The target was a protein containing a carboxymuconolactone decarboxylase-like domain, and its sequence here may cover just one domain. The site comprised two helical stretches and the loop between them.

Target sequence: MREILDLKTKEFIGIAAAVAGHCQPCFDYHLAAANKVGITLEEVKATIKLAQAVRQAGNQNMDVYIRNIVGGNDMIAED

Starting minibinder, 76 residues: RNFIEQLKAMIDDPDANMSASTKEEFGSIANVARFIMRFARRLGDTELLAEVERRVRAHPEHFGDEYAAVLADDDQ

The predicted pose of the binder on its target:
Amino acid sequence: MREILDLKTKEFIGIAAAVAGHCQPCFDYHLAAANKVGITLEEVKATIKLAQAVRQAGNQNMDVYIRNIVGGNDMIAED
Amino acid sequence: RNFIEQLKAMIDDPDANMSASTKEEFGSIANVARFIMRFARRLGDTELLAEVERRVRAHPEHFGDEYAAVLADDDQ
């Protein structure tokens, strides 16, 4: 029987969700599970890097949204 | 090979097993050892913790001035 998500894919998703969601206990859990299913260091690093990039894009989009609500290029002047 | 086995192998022979990109990310073999020990401690995995400590004690030459500090690191 083939699962919809294989064992490695489930843990990649778990690691990425933990990174994006700022959940250190979730991260430790999924990292331990990833090790048990044979995920390599390079796979862990790639997953974290992708998750961090997605998280950063979301942060930037929120910053743009906030700036638009405040309503101007120079609404907040910094000396 | 899973990532924990890869990290343990780096302790045994960092010149052979620790890539340049891994060195940039961890900085040093001492940081690799700290990472595994802290991870094992958070999980309650006393067998992994003991195994990492055994490998560190087998290779003091890889840690230089950080050797004692790595073995004493149990406070996080």
């Amino acid at each position: 029987m083939r699962e919809i998500l294989d064992l490695k894919t489930k843990e990649f998703i778990g690691i990425a969700a933990a990174v994006a969601g700022h959940c250190q206990p979730c991260f430790d859990y999924h990292l331990a599970a990833a090790n048990k299913v044979g995920i390599t260091l390079e796979e862990v690093k790639a997953t974290i890097k992708l998750a961090q990039a997605v998280r950063q894009a979301g942060n930037q989009n929120m910053d743009v949204y906030i700036r638009n609500i405040v309503g101007g290029n120079d609404m907040i002047a910094e000396d | 090979r899973n990532f924990i086995e890869q990290l343990k192998a780096m302790i045994d022979d960092p010149d052979a097993n620790m890539s340049a990109s891994t060195k940039e990310e961890f900085g040093s073999i001492a940081n690799v050892a700290r990472f595994i020990m802290r991870f094992a401690r958070r999980l309650g995995d006393t067998e992994l913790l003991a195994e990492v400590e055994r490998r560190v004690r087998a290779h003091p030459e890889h840690f230089g001035d950080e050797y004692a500090a790595v073995l004493a690191d149990d406070d996080q």

All structures and binding effects described here were computed, and would need confirming by experiment.

At the start, the binder's N-terminus and first helix lay against the target from L31 to V44. Its second helix reached target K45, and its third met target D28, L31 and A32. Each variant was built on and compared with the parent sequence, the best design up to that point.

The first variant combined Q6I and F39V. Binder Q6 had touched target T40 and L41, hydrogen bonding to the L41 backbone, while binder F39 rested on target L31 and A32. The pair underperformed in silico and gave no reliable binding pose. Losing the polar side chain or shrinking the aromatic one could each explain this.

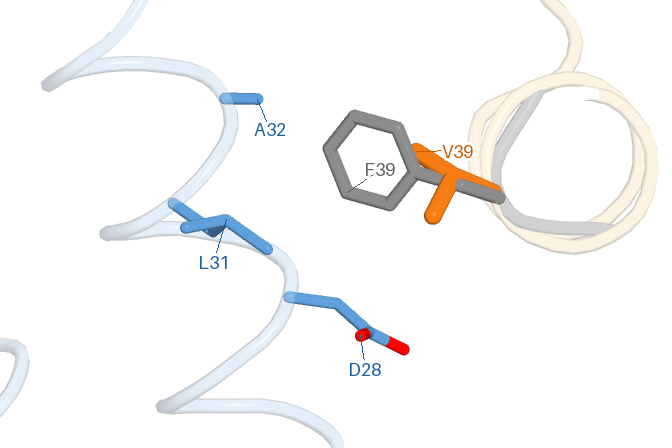
F39V laid onto the parent's pose, with the old side chain in gray, the new one in orange and target D28, L31 and A32 in blue. Only one of the repeated predictions is pictured each time, with dashes for its possible hydrogen bonds; the text goes by what most predictions agree on, which may be fewer bonds.

R1H and F3L came next. Binder R1 had only grazed the target loop, whereas F3, in helix 1, sat among target L31, N35, T40, L41 and V44. This variant was predicted to bind more weakly and could not be placed with confidence. Leucine may have filled the space less well, though its effect was not isolated.

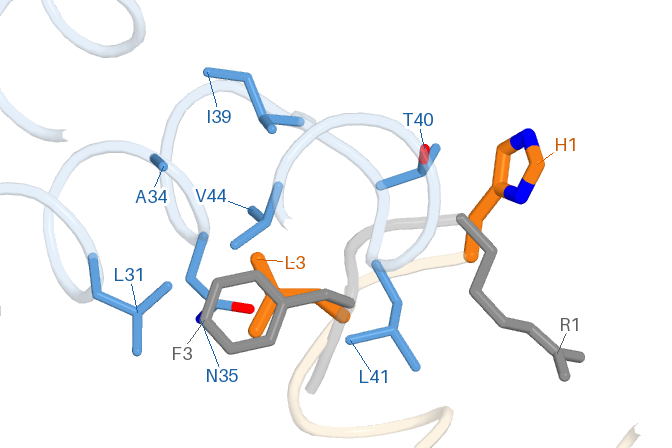
F3L and R1H near target L31, N35, I39, T40, L41 and V44.

F3L was also paired with F39W, altering two binder rings that both touched target L31. The combination was expected to reduce affinity. No dependable pose emerged, and either the smaller residue at position 3 or the larger one at 39 might have spoiled the fit.

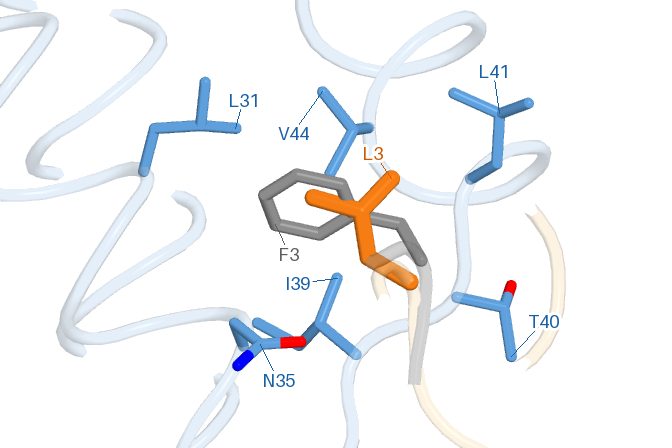
F3L among target L31, N35, L41 and V44.

F3W alone replaced the phenylalanine lying between target L31, N35, T40, L41 and V44. It was predicted to bind far more tightly and became the parent sequence. Tryptophan kept those contacts and added a hydrogen bond to the target L31 backbone, probably because indole offers an NH donor as well as a broad nonpolar face. Elsewhere, binder F39 gained contact with target D28, while binder N2, R42 and L43 each gave up an interaction.

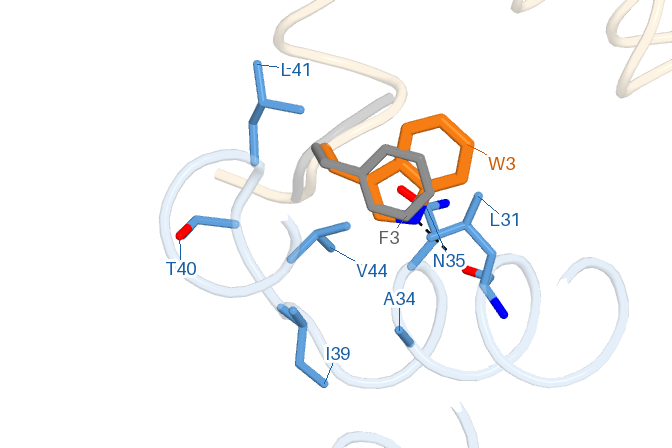
F3W with target L31, A34, N35, L41 and V44.

In helix 3, F35Q replaced a ring that had just brushed target L31. The change was expected to hurt binding. Glutamine made no consistent target contact, and binder S21 lost its hydrogen bond to target K45, although binder N2 regained one to the target N35 backbone. The ring may have supported the binder's own packing, but the contacts left the cause unclear.

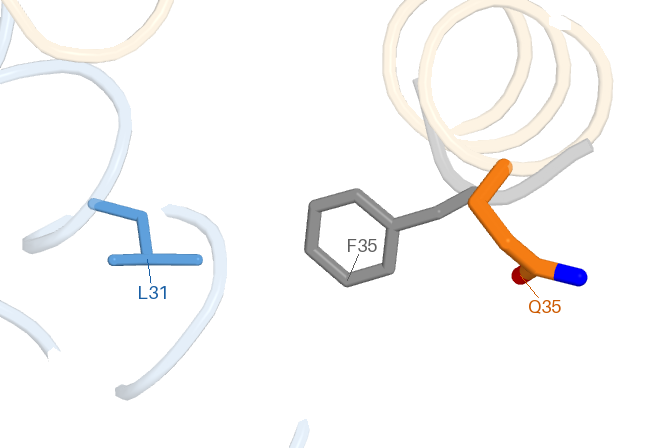
F35Q beside target L31.

E25I altered a helix 2 glutamate that lay against target K45 and formed salt bridges with both K45 and K49. Predicted binding was much weaker, and the pose was uncertain. A nonpolar side chain presumably left these lysines without their countercharge.

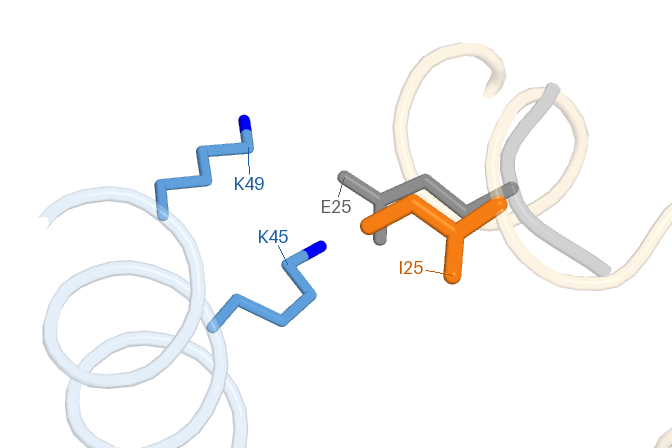
E25I laid onto the parent's pose, with target K45 and K49.

Another variant carried N2T, Q6E and V56I. Binder N2 had touched target N35 and G38, Q6 had hydrogen bonded to the target L41 backbone, and V56 in helix 4 had no regular target contact. Predicted affinity stayed about the same, so the parent sequence was retained. T2 added a hydrogen bond to target N35 and E6 kept the glutamine's contacts, but binder W3 lost its backbone bond to N35, perhaps offsetting the gain.

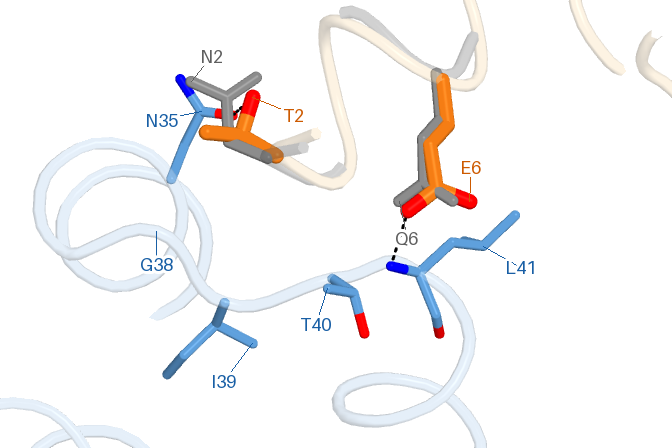
N2T and Q6E alongside target N35, G38, T40 and L41.

Q6W put tryptophan in place of the glutamine that touched target L41 and bonded to its backbone. It underperformed badly in silico, with no convincing pose. The large ring probably could not fit there while preserving that bond.

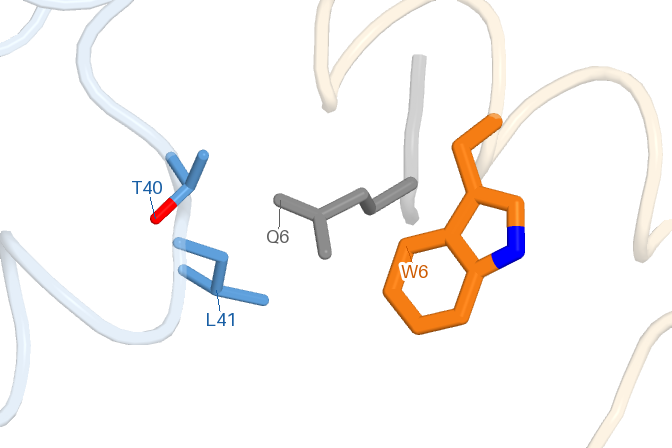
Q6W next to target T40 and L41.

N2D, I4V and L43F were made together. Binder N2 and I4 had both contacted target N35, while L43 in helix 3 lightly touched target D28 and A32. The set was expected to reduce affinity sharply, and its placement was unreliable. The new charge, the shorter side chain and the added ring were all possible causes.

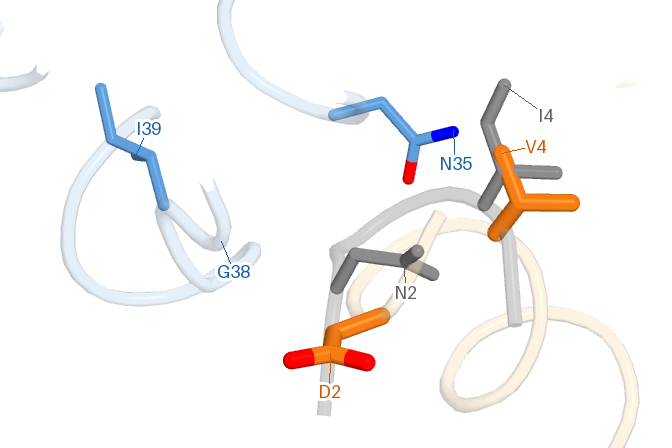
N2D and I4V near target N35, G38 and I39.

N2T was then combined with I4L. Binder N2 had rested on target N35 and G38, and I4 had touched N35 and bonded to it through the binder backbone. The variant outperformed the parent sequence in silico, and both changes were carried forward. T2 hydrogen bonded to target N35 and L4 lay against it, while the backbone bonds from positions 3 and 4 to N35 disappeared. Binder W3 now reached target A34, and binder F35 settled on target L31. This suggested slightly closer seating, which could not be credited to either change alone.

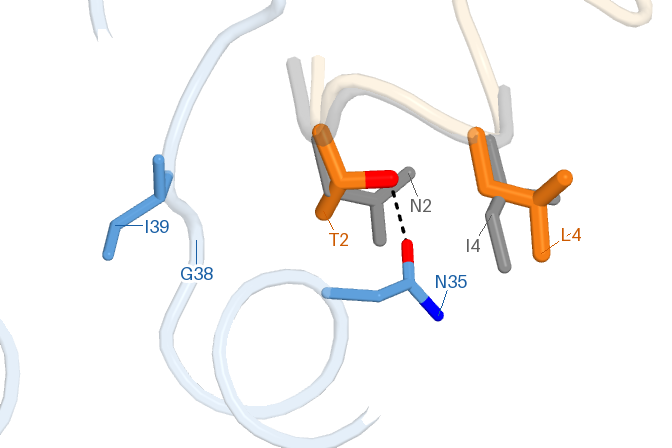
N2T and I4L near target N35, G38 and I39.

W3F, L4I and T22A restored two starting residues and shortened one in helix 2. Binder W3 had bonded to the target L31 backbone, L4 had touched target N35, and T22 had hydrogen bonded to target K45. This variant was predicted to bind far more weakly and lacked a trustworthy pose. Removing two hydrogen-bonding side chains may have contributed.

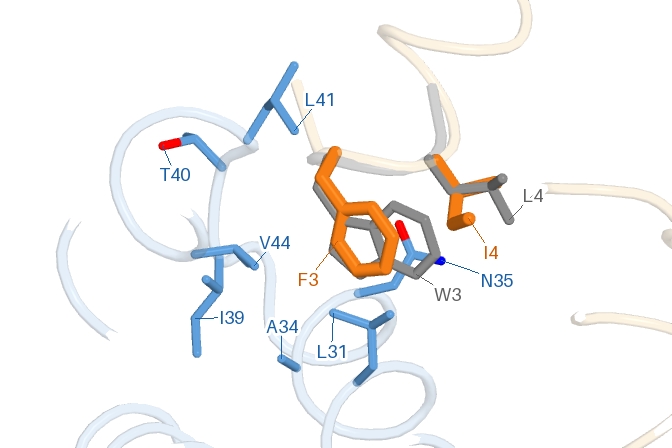
W3F and L4I with target L31, A34, N35, L41 and V44.

T22I and E25D both fell in helix 2, where T22 had bonded to target K45 and E25 had paired with target K45 and K49. The variant performed on a par with the parent sequence in silico and was not adopted. I22 leaned on target L41 and K45, and D25 kept only the K45 salt bridge. New nonpolar contact may have balanced the lost polar interactions.

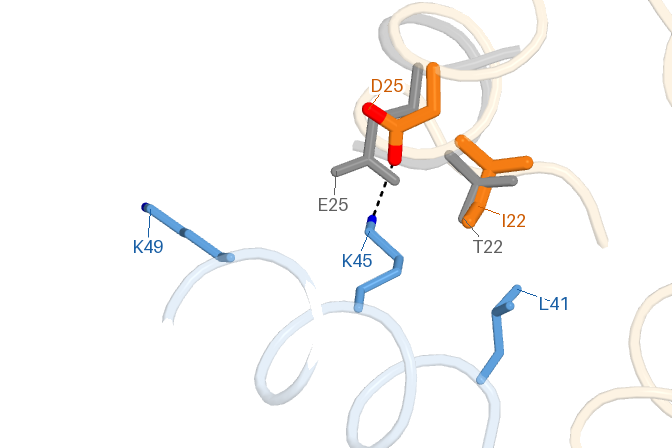
T22I and E25D facing target L41, K45 and K49.

R57E reversed the charge of a helix 4 residue that had no stable contact with the target. It was expected to leave affinity essentially unchanged, and the parent sequence stood. Glutamate made no lasting contact either, which likely explained the result.

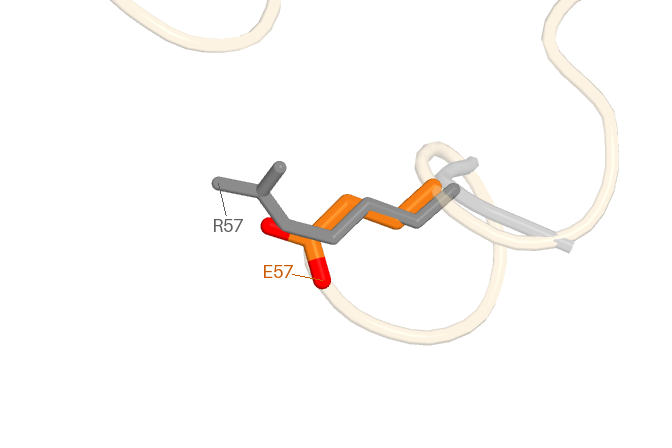
R57E, with no target residue close enough to be drawn.

W3F by itself exchanged the tryptophan that touched target L31, A34, N35, T40, L41 and V44. The change was expected to hurt binding severely, and no reliable pose was found. Mirroring F3W, it supported the inference that the larger ring, its bond to the L31 backbone, or both anchored the interface.

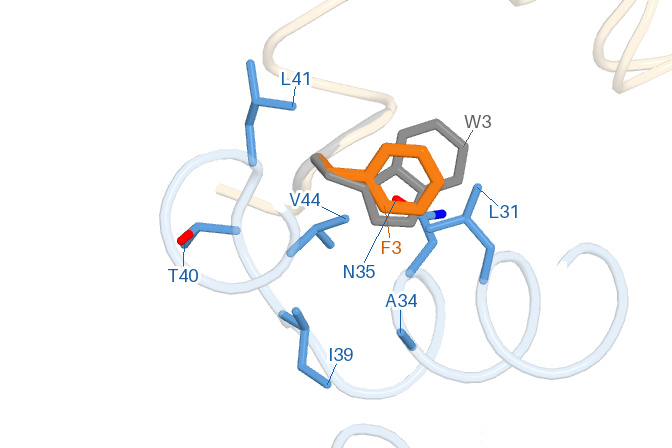
W3F among target L31, A34, N35, L41 and V44.

T22I, E25D and R57E were then joined in one variant. Binder T22 and E25 had engaged target K45, with E25 also reaching K49, while R57 had no steady target partner. Together the changes were expected to enhance affinity, and all three entered the parent sequence. I22 again touched target L41 and K45, D25 paired with K45, and E57 stayed out of regular contact. These contacts did not explain why two separately neutral variants did better when combined.

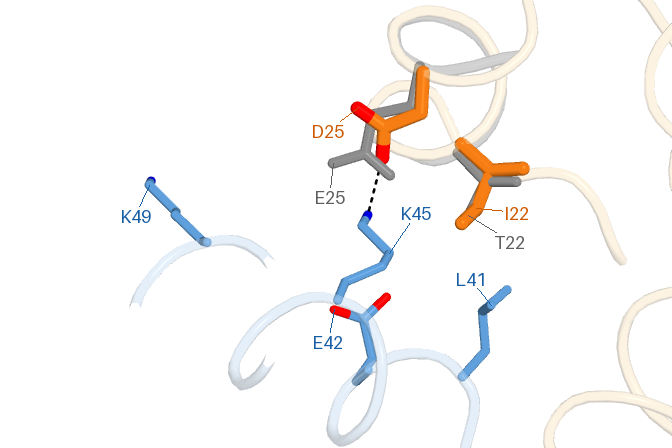
T22I and E25D with target L41, E42, K45 and K49.

W3M and R42K replaced the tryptophan bonded to the target L31 backbone and the helix 3 arginine that formed a salt bridge with target D28. The pair underperformed by a wide margin in silico and could not be positioned confidently. Lysine retained the positive charge, so loss of the indole seemed the likelier cause, although the changes were not separated.

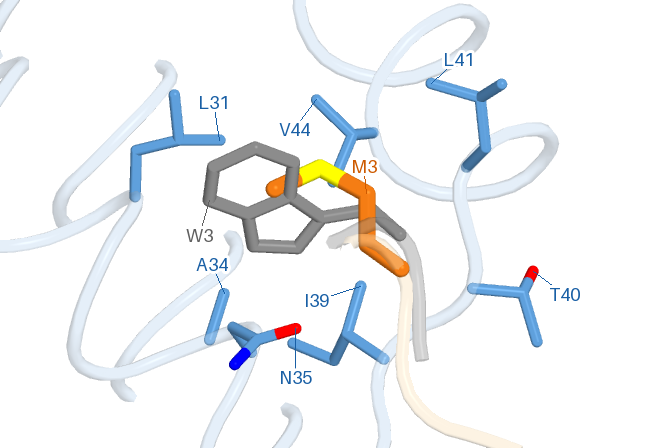
W3M among target L31, A34, N35, L41 and V44.

The best design overall carried N2T, F3W, I4L, T22I, E25D and R57E. It had a confidently modelled interface and was predicted to bind far more tightly than the starting design.

Final sequence: RTWLEQLKAMIDDPDANMSASIKEDFGSIANVARFIMRFARRLGDTELLAEVERRVEAHPEHFGDEYAAVLADDDQ

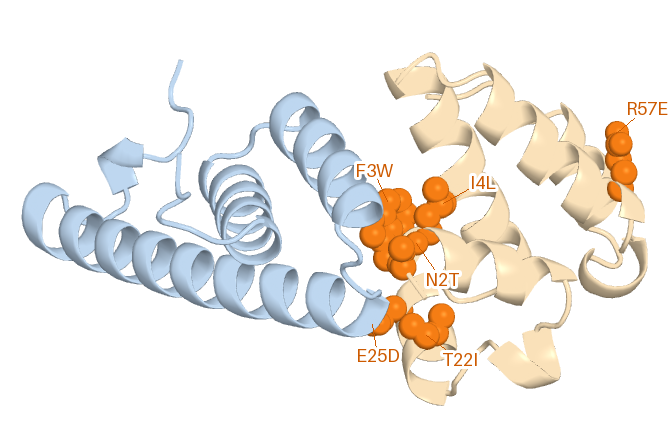
The final complex, with the target in pale blue, the binder in pale orange and side chains that differ from the start as orange spheres.

Above all, the predictions favored tryptophan at binder position 3, lying among target L31, A34, N35, T40, L41 and V44 and hydrogen bonding to the L31 backbone. Around it, they favored T2 and L4 as a pair against target N35, a polar side chain such as glutamine at position 6, and phenylalanine at 35. Binder L7 on target L41 and F39 on target L31 and A32 supplied further nonpolar contact. The preferred design also matched the site's charges, with an acid at position 25 facing target K45 and R42 facing target D28. Isoleucine at 22 with aspartate at 25 was favored only alongside E57.

The predictions argued against phenylalanine at position 3, tryptophan at 6, isoleucine at 25 and glutamine at 35. Leucine or methionine at 3 and valine or tryptophan at 39 also appeared in variants that underperformed, though always with another change.